# Binding a mixed polar and aromatic site on an SMI1-KNR4 protein

A surface that mixes carboxylates, tyrosines, histidines and exposed backbone poses a problem of compensation: a binder must replace the hydrogen bonds of the water it displaces while fitting closely against rings and small nonpolar groups. The site considered here spans a helix, strands and loops of the SMI1-KNR4 cell-wall protein from Pontibacter lucknowensis.

Target sequence: MGLKCEGSTIESIEKEQNKRGIRLPKAYKDFLRVCGEGAAQLFCGDVIELRHLDYINDSGRETYEAAFGQKCPSNIFFILEHHGYSYCYFKLNDGDNPDLYLLVYGDEVTNELFGKIDHLLDYKIGLLKK

Starting minibinder, 93 residues: GILLLVARRIKKANGGLKVNSAILEVSDDYDEPLQADEVYPGMSEADLDEIIEFIRDNADEIAEKRKGKRFNDPIELTDKDGNKYVFKRLPDQ

Modelled complex:
């Protein structure tokens, strides 16, 4: 398979939490420790990097507002942007392994439960094996 | 050569926000006529023409901001009306 993943340091994750005044769930921090600086093969076309979280969240909140005509709730935290119209997020303070939701701003807007972070990883790995 | 550029525009539209996104074929220096490989929902012909015109008109700035960027790294530009554009590349196939 030849997966190339670069992880974020504990220090960079702590700095990001402090900057935002939040606590991130353990499952997401574990993900960042593995892929937080990039996983181009596994997440081709996706923006997932810790250094881009301002972008991911700003654009995700804009897309949420475009989709629903209302401000994005403050407890939604976006972790993945795909091609400017599809986003993955979880709700802050929803335990150490929160549910992931997939927001798609398509012909019909969808905003549905996807699963957990490990389900997202399994899904992406499955795409590479095909 | 030809590269694939993901283009996203967000603008204010009468009490709300409108998002347009497309995958475009562009020249290596971003200044040649563009062809849409994929247009995501909600994109009118006028929207696409405006996005293509913006890319063509701002090719030098796009190329400069792309220097040293990874494919997935987004760059942002703003037009004179305050509309935000985000660009990133997809890997060659």
């Amino acid at each position: 398979m030849g997966l190339k993943c670069e992880g974020s340091t504990i220090e960079s994750i702590e700095k990001e939490q402090n900057k935002r005044g939040i606590r991130l769930p353990k499952a997401y921090k574990d993900f960042l420790r593995v892929c937080g600086e990039g996983a181009a093969q596994l997440f081709c076309g996706d923006v997932i990097e810790l250094r881009h979280l301002d972008y991911i969240n700003d654009s995700g909140r804009e897309t949420y507002e475009a989709a629903f005509g209302q401000k994005c709730p403050s407890n939604i935290f976006f972790i993945l942007e795909h091609h400017g119209y599809s986003y993955c997020y979880f709700k802050l303070n929803d335990g150490d392994n929160p549910d992931l939701y997939l927001l798609v701003y398509g012909d019909e807007v969808t905003n549905e439960l996807f699963g957990k972070i490990d389900h997202l990883l399994d899904y992406k790995i499955g795409l590479l094996k095909k | 050569g030809i590269l694939l550029l993901v283009a996203r525009r967000i603008k204010k539209a009468n009490g709300g926000l409108k998002v347009n996104s497309a995958i475009l074929e562009v020249s290596d220096d971003y200044d040649e006529p563009l062809q849409a490989d994929e247009v995501y929902p909600g994109m009118s012909e006028a929207d696409l023409d405006e996005i293509i015109e913006f890319i063509r008109d701002n090719a030098d700035e796009i190329a400069e901001k792309r220097k040293g960027k990874r494919f997935n790294d987004p760059i942002e530009l703003t037009d004179k009306d305050g509309n935000k554009y985000v660009f990133k590349r997809l890997p060659d196939q």

All structures and binding effects described here are predicted by computation, with no experimental measurement behind them. Each step makes one or two swaps in the binder and is compared with the parent sequence, the best design up to that point.

## The first two strands and neighbouring positions

Step 1 combines Leu3Lys and Ile23Val, and the modelled interface improves. Position 3 has no steady target contact in either form, while the shorter Val23 only grazes the target's His83, against which isoleucine rested.

The pose also shifts. The binder's Leu5 replaces Val6 against His83, and its Arg9 takes over from Arg8, forming a salt bridge with the target's Glu62 and hydrogen bonds to Thr63, Tyr87 and the backbone of Ser59 and Gly84. Neither swap can be credited alone, and both enter the parent sequence.

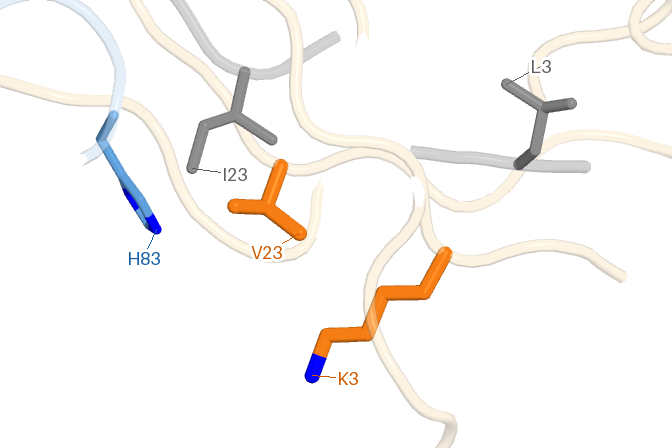
Ile23Val and Leu3Lys with the target's His83; in close-ups, old side chains are gray, new ones orange and target residues blue. These views use one predicted model apiece and draw its polar contacts as dashes; only those that persist from model to model count as bonds in the text.

In step 2, Arg9Pro with Tyr40Trp is predicted to be severely damaging. No reliable binding pose emerges. Proline cannot supply arginine's polar network and suits a strand poorly, while tryptophan alters a loop residue that hydrogen-bonds to the target's His83 and lies against His83 and Tyr85. Either could be responsible.

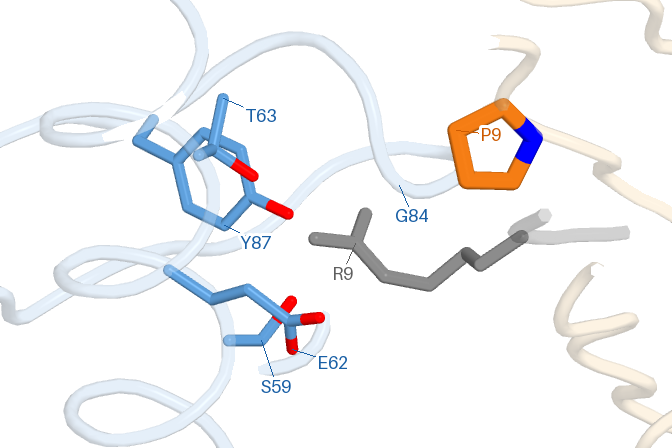
Arg9Pro with the target's Ser59, Glu62, Thr63, Gly84 and Tyr87.

Ile10Glu, in step 3, is predicted to be tolerated, with little change. Neither side chain holds a steady target contact, which probably explains why the added charge matters so little. The parent sequence keeps isoleucine.

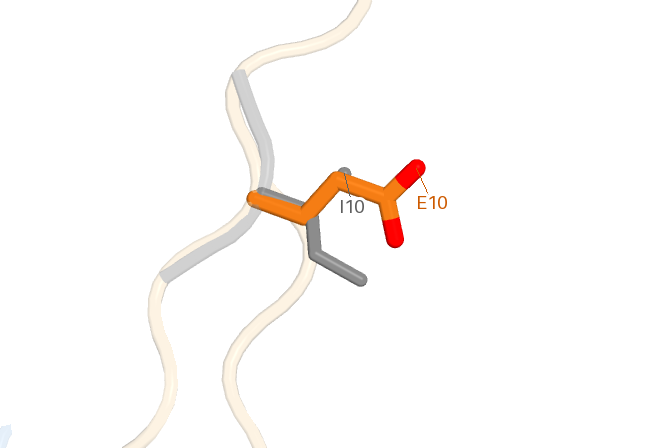
Ile10Glu, with no target residue near enough to be drawn.

Step 4 pairs Arg9His with Pro74Leu, and the modelled interface deteriorates. His9 hydrogen-bonds to the target's Glu62 and Gly84 backbone but loses the salt bridge and arginine's other bonds. Leu74 keeps proline's packing against the target's Val47, His52 and Tyr55. The thinner polar network is the likelier cause, although the swaps are not separated.

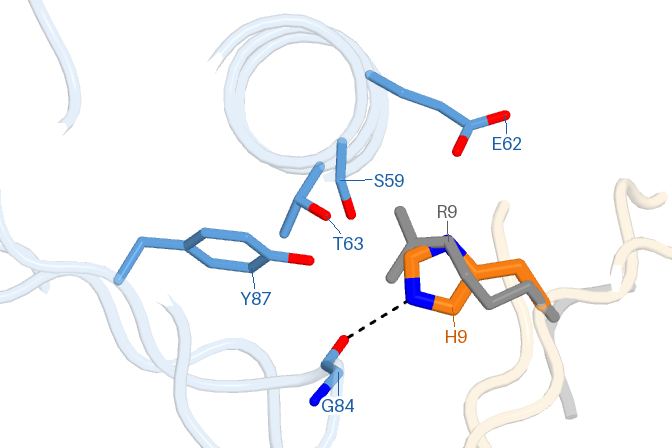
Arg9His with the target's Ser59, Glu62, Thr63, Gly84 and Tyr87.

With Asp47Glu in step 5, the modelled interface is essentially unchanged. This binder helix position keeps its charge and has no lasting contact with the target before or after. The swap is not retained.

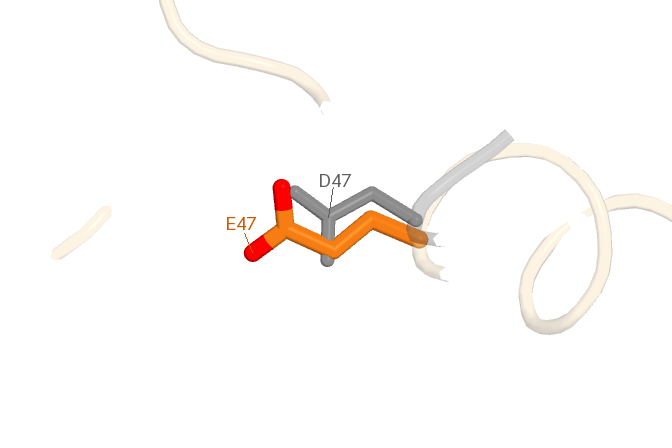
Asp47Glu, with no target residue within drawing range.

Step 6 introduces Leu17Lys and Glu76Leu, and the modelled interface deteriorates sharply. Lys17, on the second strand, preserves leucine's packing on the target's Ala66 and Tyr105 and its backbone hydrogen bond to Tyr105, and adds a bond to Thr63. Leu76 lies against the target's Tyr55, as glutamate did. These contacts do not explain the loss, though placing a charge in a nonpolar spot may contribute.

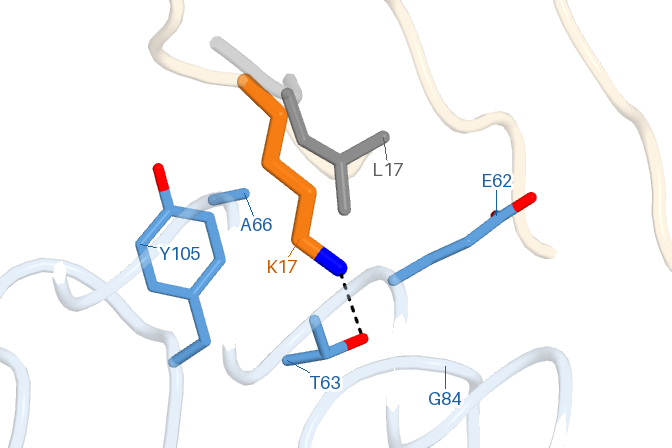
Leu17Lys with the target's Glu62, Thr63, Ala66, Gly84 and Tyr105.

Arg9Thr and Leu17Val together, in step 7, are predicted to be very damaging. The complex has no trustworthy pose. Both side chains become shorter and may no longer reach their target partners, the polar cluster around Glu62 and the Ala66–Tyr105 patch respectively.

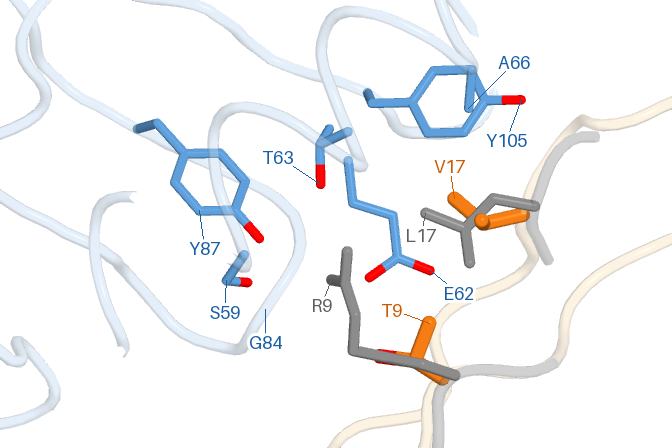
Leu17Val and Arg9Thr with the target's Ser59, Glu62, Thr63, Ala66, Gly84, Tyr87 and Tyr105.

Step 8 makes Arg9Leu alone, and the predicted damage is severe. Again the binder finds no convincing pose. Leucine offers bulk without charge or side-chain hydrogen-bond donors, so this single swap suggests that the site needs arginine's long reach and positively charged, bond-donating tip.

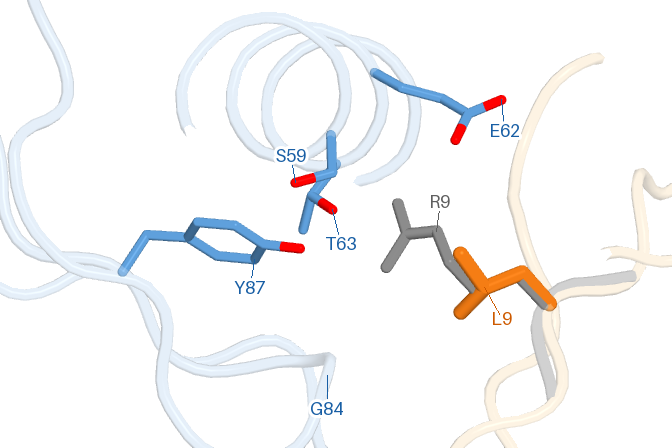
Arg9Leu, laid onto the parent's pose, with the target's Ser59, Glu62, Thr63, Gly84 and Tyr87.

When step 9 combines Ala7Ser with Arg9Thr, the modelled interface deteriorates greatly. Ser7 skims the target's His83 and Gly84 much as alanine did, whereas Thr9 makes no steady contact. Loss of the arginine network is the plausible cause, consistent with step 8.

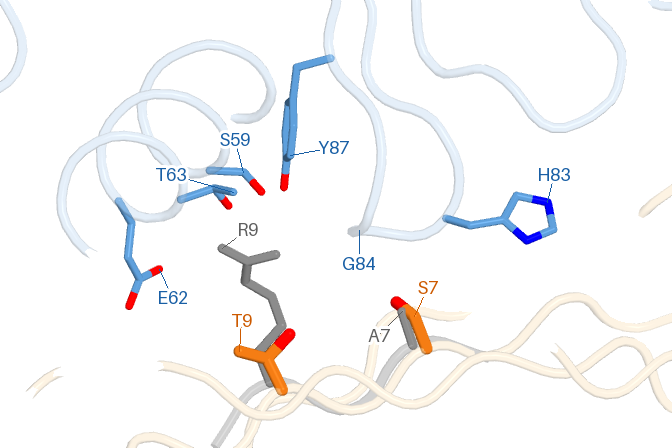
Arg9Thr and Ala7Ser with the target's Ser59, Glu62, Thr63, His83, Gly84 and Tyr87.

## Around the target's His83 and Tyr105

Val23Leu, in step 10, is predicted to be strongly advantageous. Valine only brushed the target's His83, and leucine has no steady target contact at all, so direct packing does not explain the gain.

Elsewhere, the binder's loop residue Asn72 gains hydrogen bonds to the backbone of the target's Ala40 and Phe43 and settles against Cys44. Leucine may act indirectly, by adjusting how the binder presents this loop. Leu23 joins the parent sequence.

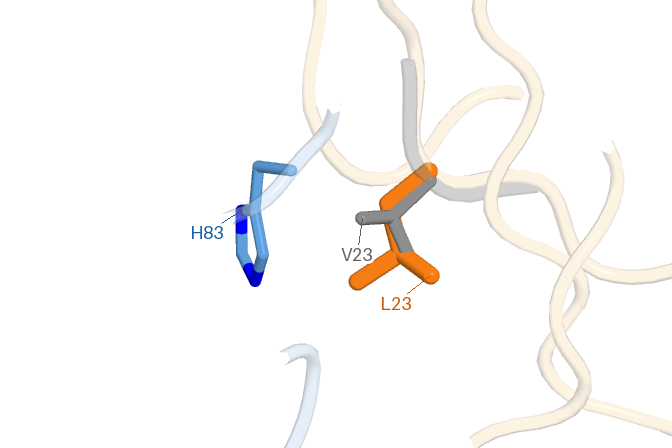
Val23Leu with the target's His83.

Step 11 brings Lys11Arg and Tyr40Leu, and the modelled interface deteriorates markedly. Arg11 loses lysine's faint contact with the target's Glu62. Leu40 touches the target's Tyr85, Tyr105 and Gly106 but gives up both the hydrogen bond and the packing with His83. The binder's Val6 and Arg8 also resume the contacts held by Leu5 and Arg9, suggesting that the first strand has slipped back.

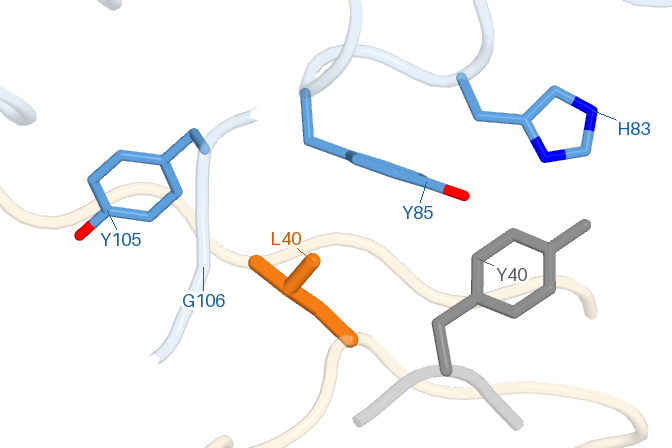
Tyr40Leu with the target's His83, Tyr85, Tyr105 and Gly106.

In step 12, Leu17Tyr alone is predicted to be highly damaging. No dependable pose remains. Leucine fits against the target's Ala66 and Tyr105, and a larger, rigid ring with a polar tip probably cannot occupy the same space.

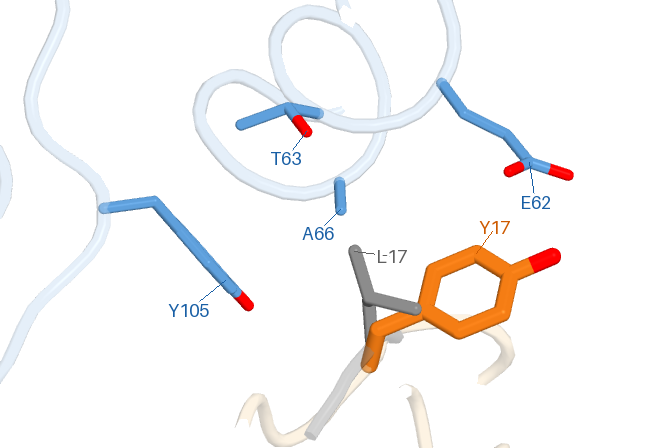
Leu17Tyr with the target's Glu62, Thr63, Ala66 and Tyr105.

## The binder's loops and strand packing

Pro91Ile follows in step 13, and the modelled interface deteriorates substantially. Proline, in a loop near the binder's end, nestles against the target's Ala40, Gln41 and Cys44, whereas isoleucine makes no steady contact. The binder's Asn72 also loses the contacts gained in step 10. Proline's compact ring may help seat both loops.

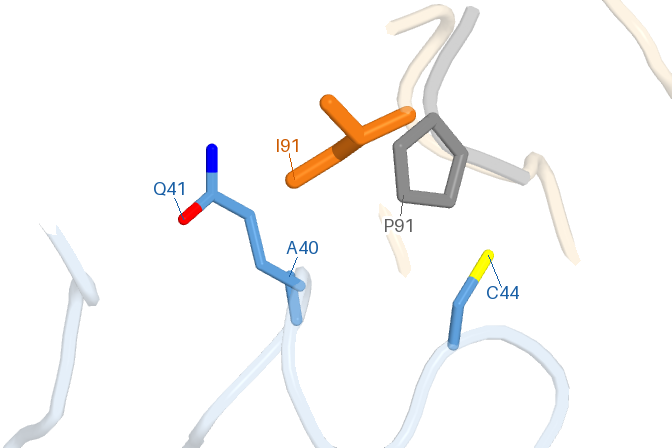
Pro91Ile with the target's Ala40, Gln41 and Cys44.

Step 14, Ser21Val, is predicted to be tolerated, with no clear gain or loss. Serine's hydrogen bond to the backbone of the target's His83 gives way to glancing contact with His83 and Tyr85. That bond therefore appears dispensable, although the parent sequence keeps serine.

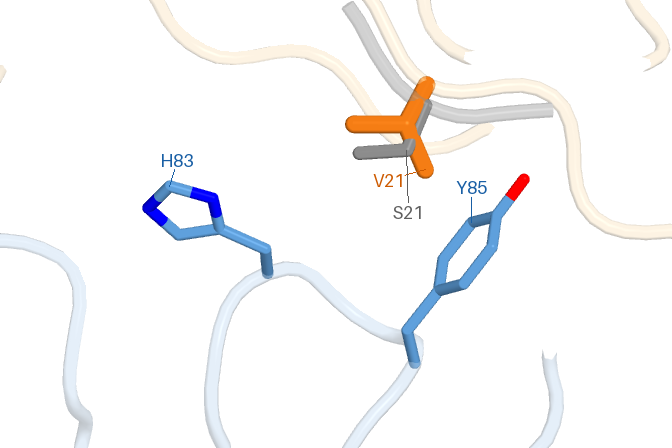
Ser21Val with the target's His83 and Tyr85.

Asp73Glu with Glu76Leu, in step 15, is predicted to be heavily damaging. Glu73 keeps the salt bridge to the target's Arg51 and the hydrogen bond to His52, and is no longer close to the like-charged Glu49. Leu76 still meets the target's Tyr55. However, the binder's Asn72 loses its hold on the target's Phe43, Cys44 and Gly45, hinting at a displaced loop. Glu76Leu also features in step 6 but is never tested alone.

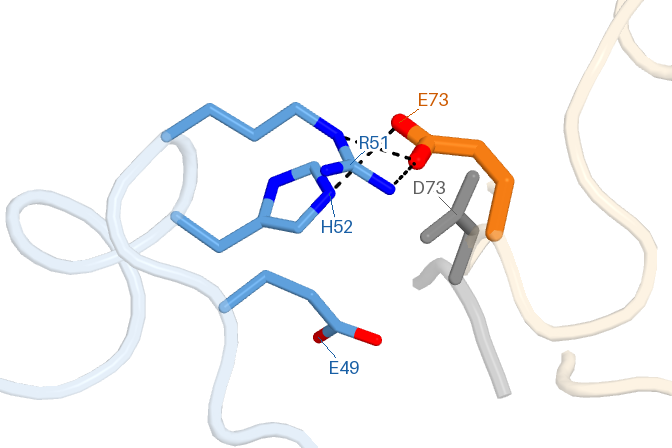
Asp73Glu with the target's Glu49, Arg51 and His52.

Under Val86Ala, in step 16, the modelled interface deteriorates steeply. Alanine on this fifth strand still touches the target's Tyr55, but presumably covers less of the ring than valine does. The binder's Pro91 also loses contact with the target's Ala40 and Gln41.

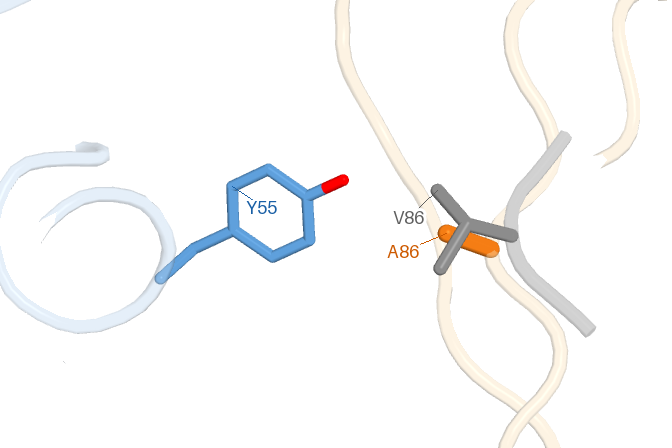
Val86Ala with the target's Tyr55.

Step 17 combines Tyr40Val and Lys88Asn, with large predicted damage. Val40 keeps contact with the target's Tyr85 but loses His83. Lys88 formed a salt bridge with the target's Glu81, hydrogen-bonded to the Gly45 backbone and lay along Val47; the short, neutral asparagine hardly reaches Val47 and loses the rest. The binder's Asn72 sheds contacts too, and the cost cannot be divided between the swaps.

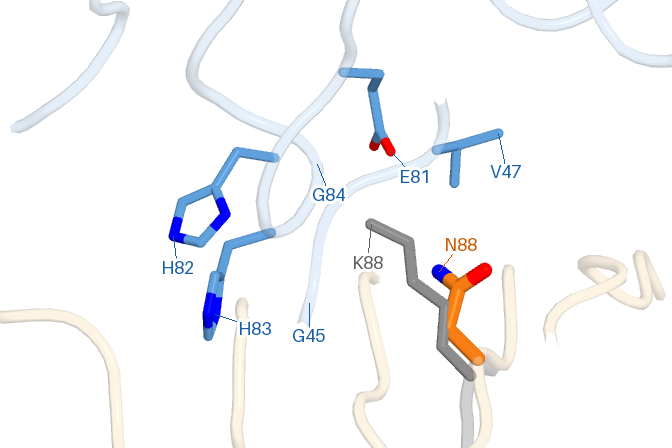
Lys88Asn with the target's Gly45, Val47, Glu81, His82, His83 and Gly84.

Leu90Phe, in step 18, is predicted to be strongly damaging. The ring keeps leucine's contact with the target's Cys44 and adds Gly45, yet the binder's Asn72 loses its contacts with the target's Ala40, Phe43 and Cys44. Extra bulk on the fifth strand may crowd out that loop.

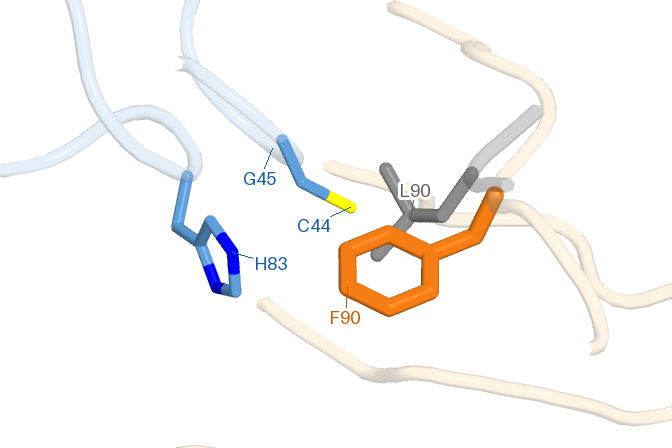
Leu90Phe with the target's Cys44, Gly45 and His83.

With Tyr40Pro in step 19, the modelled interface deteriorates severely. Proline loses tyrosine's contacts with the target's His83 and Tyr85, and the pose shifts, with the binder's Val6 and Arg8 again displacing Leu5 and Arg9. Tyrosine seems to help hold the first strand in position, although proline's backbone constraint may also contribute.

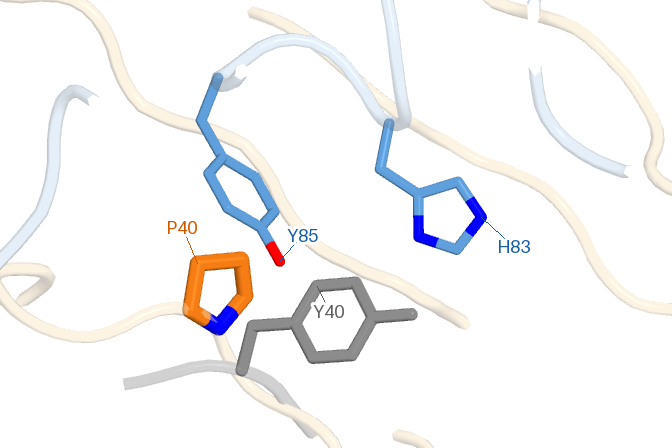
Tyr40Pro with the target's His83 and Tyr85.

## The interface as a whole

The best design is the one from step 10, which differs from the start by Leu3Lys and Ile23Leu. Its modelled interface is greatly improved and confidently predicted, although neither changed residue touches the target steadily.

Final sequence: GIKLLVARRIKKANGGLKVNSALLEVSDDYDEPLQADEVYPGMSEADLDEIIEFIRDNADEIAEKRKGKRFNDPIELTDKDGNKYVFKRLPDQ

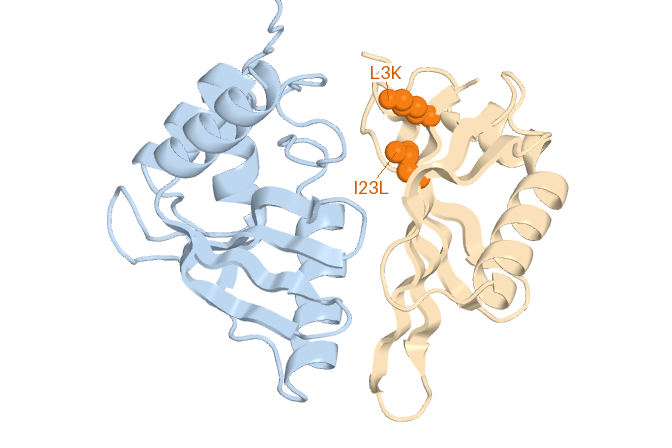
The final complex, with the target pale blue, the binder pale orange and side chains that differ from the start as orange spheres.

The predictions favor a binder with arginine at position 9 for the polar cluster around the target's Glu62, and tyrosine at 40 for its His83 and Tyr85. Nonpolar contacts appear to need closely matched sizes: leucine at 17 against the target's Ala66 and Tyr105, valine at 86 against Tyr55, and leucine at 90 and proline at 91 beside Cys44.

They also favor leucine at 23, which accompanies Asn72's bonding to exposed target backbone. The binder's Lys88 and Asp73 complement the target's Glu81 and Arg51, though they are changed only in paired swaps. Binder positions 10, 21 and 47 accept the alternatives tried.

The changes to avoid, on these predictions, are shortening or neutralizing Arg9, removing the ring of Tyr40, placing aromatics at 17 or 90, shrinking Val86 and replacing Pro91. An added local contact is a poor guide when the same swap loosens the Asn72 loop or shifts the first strand.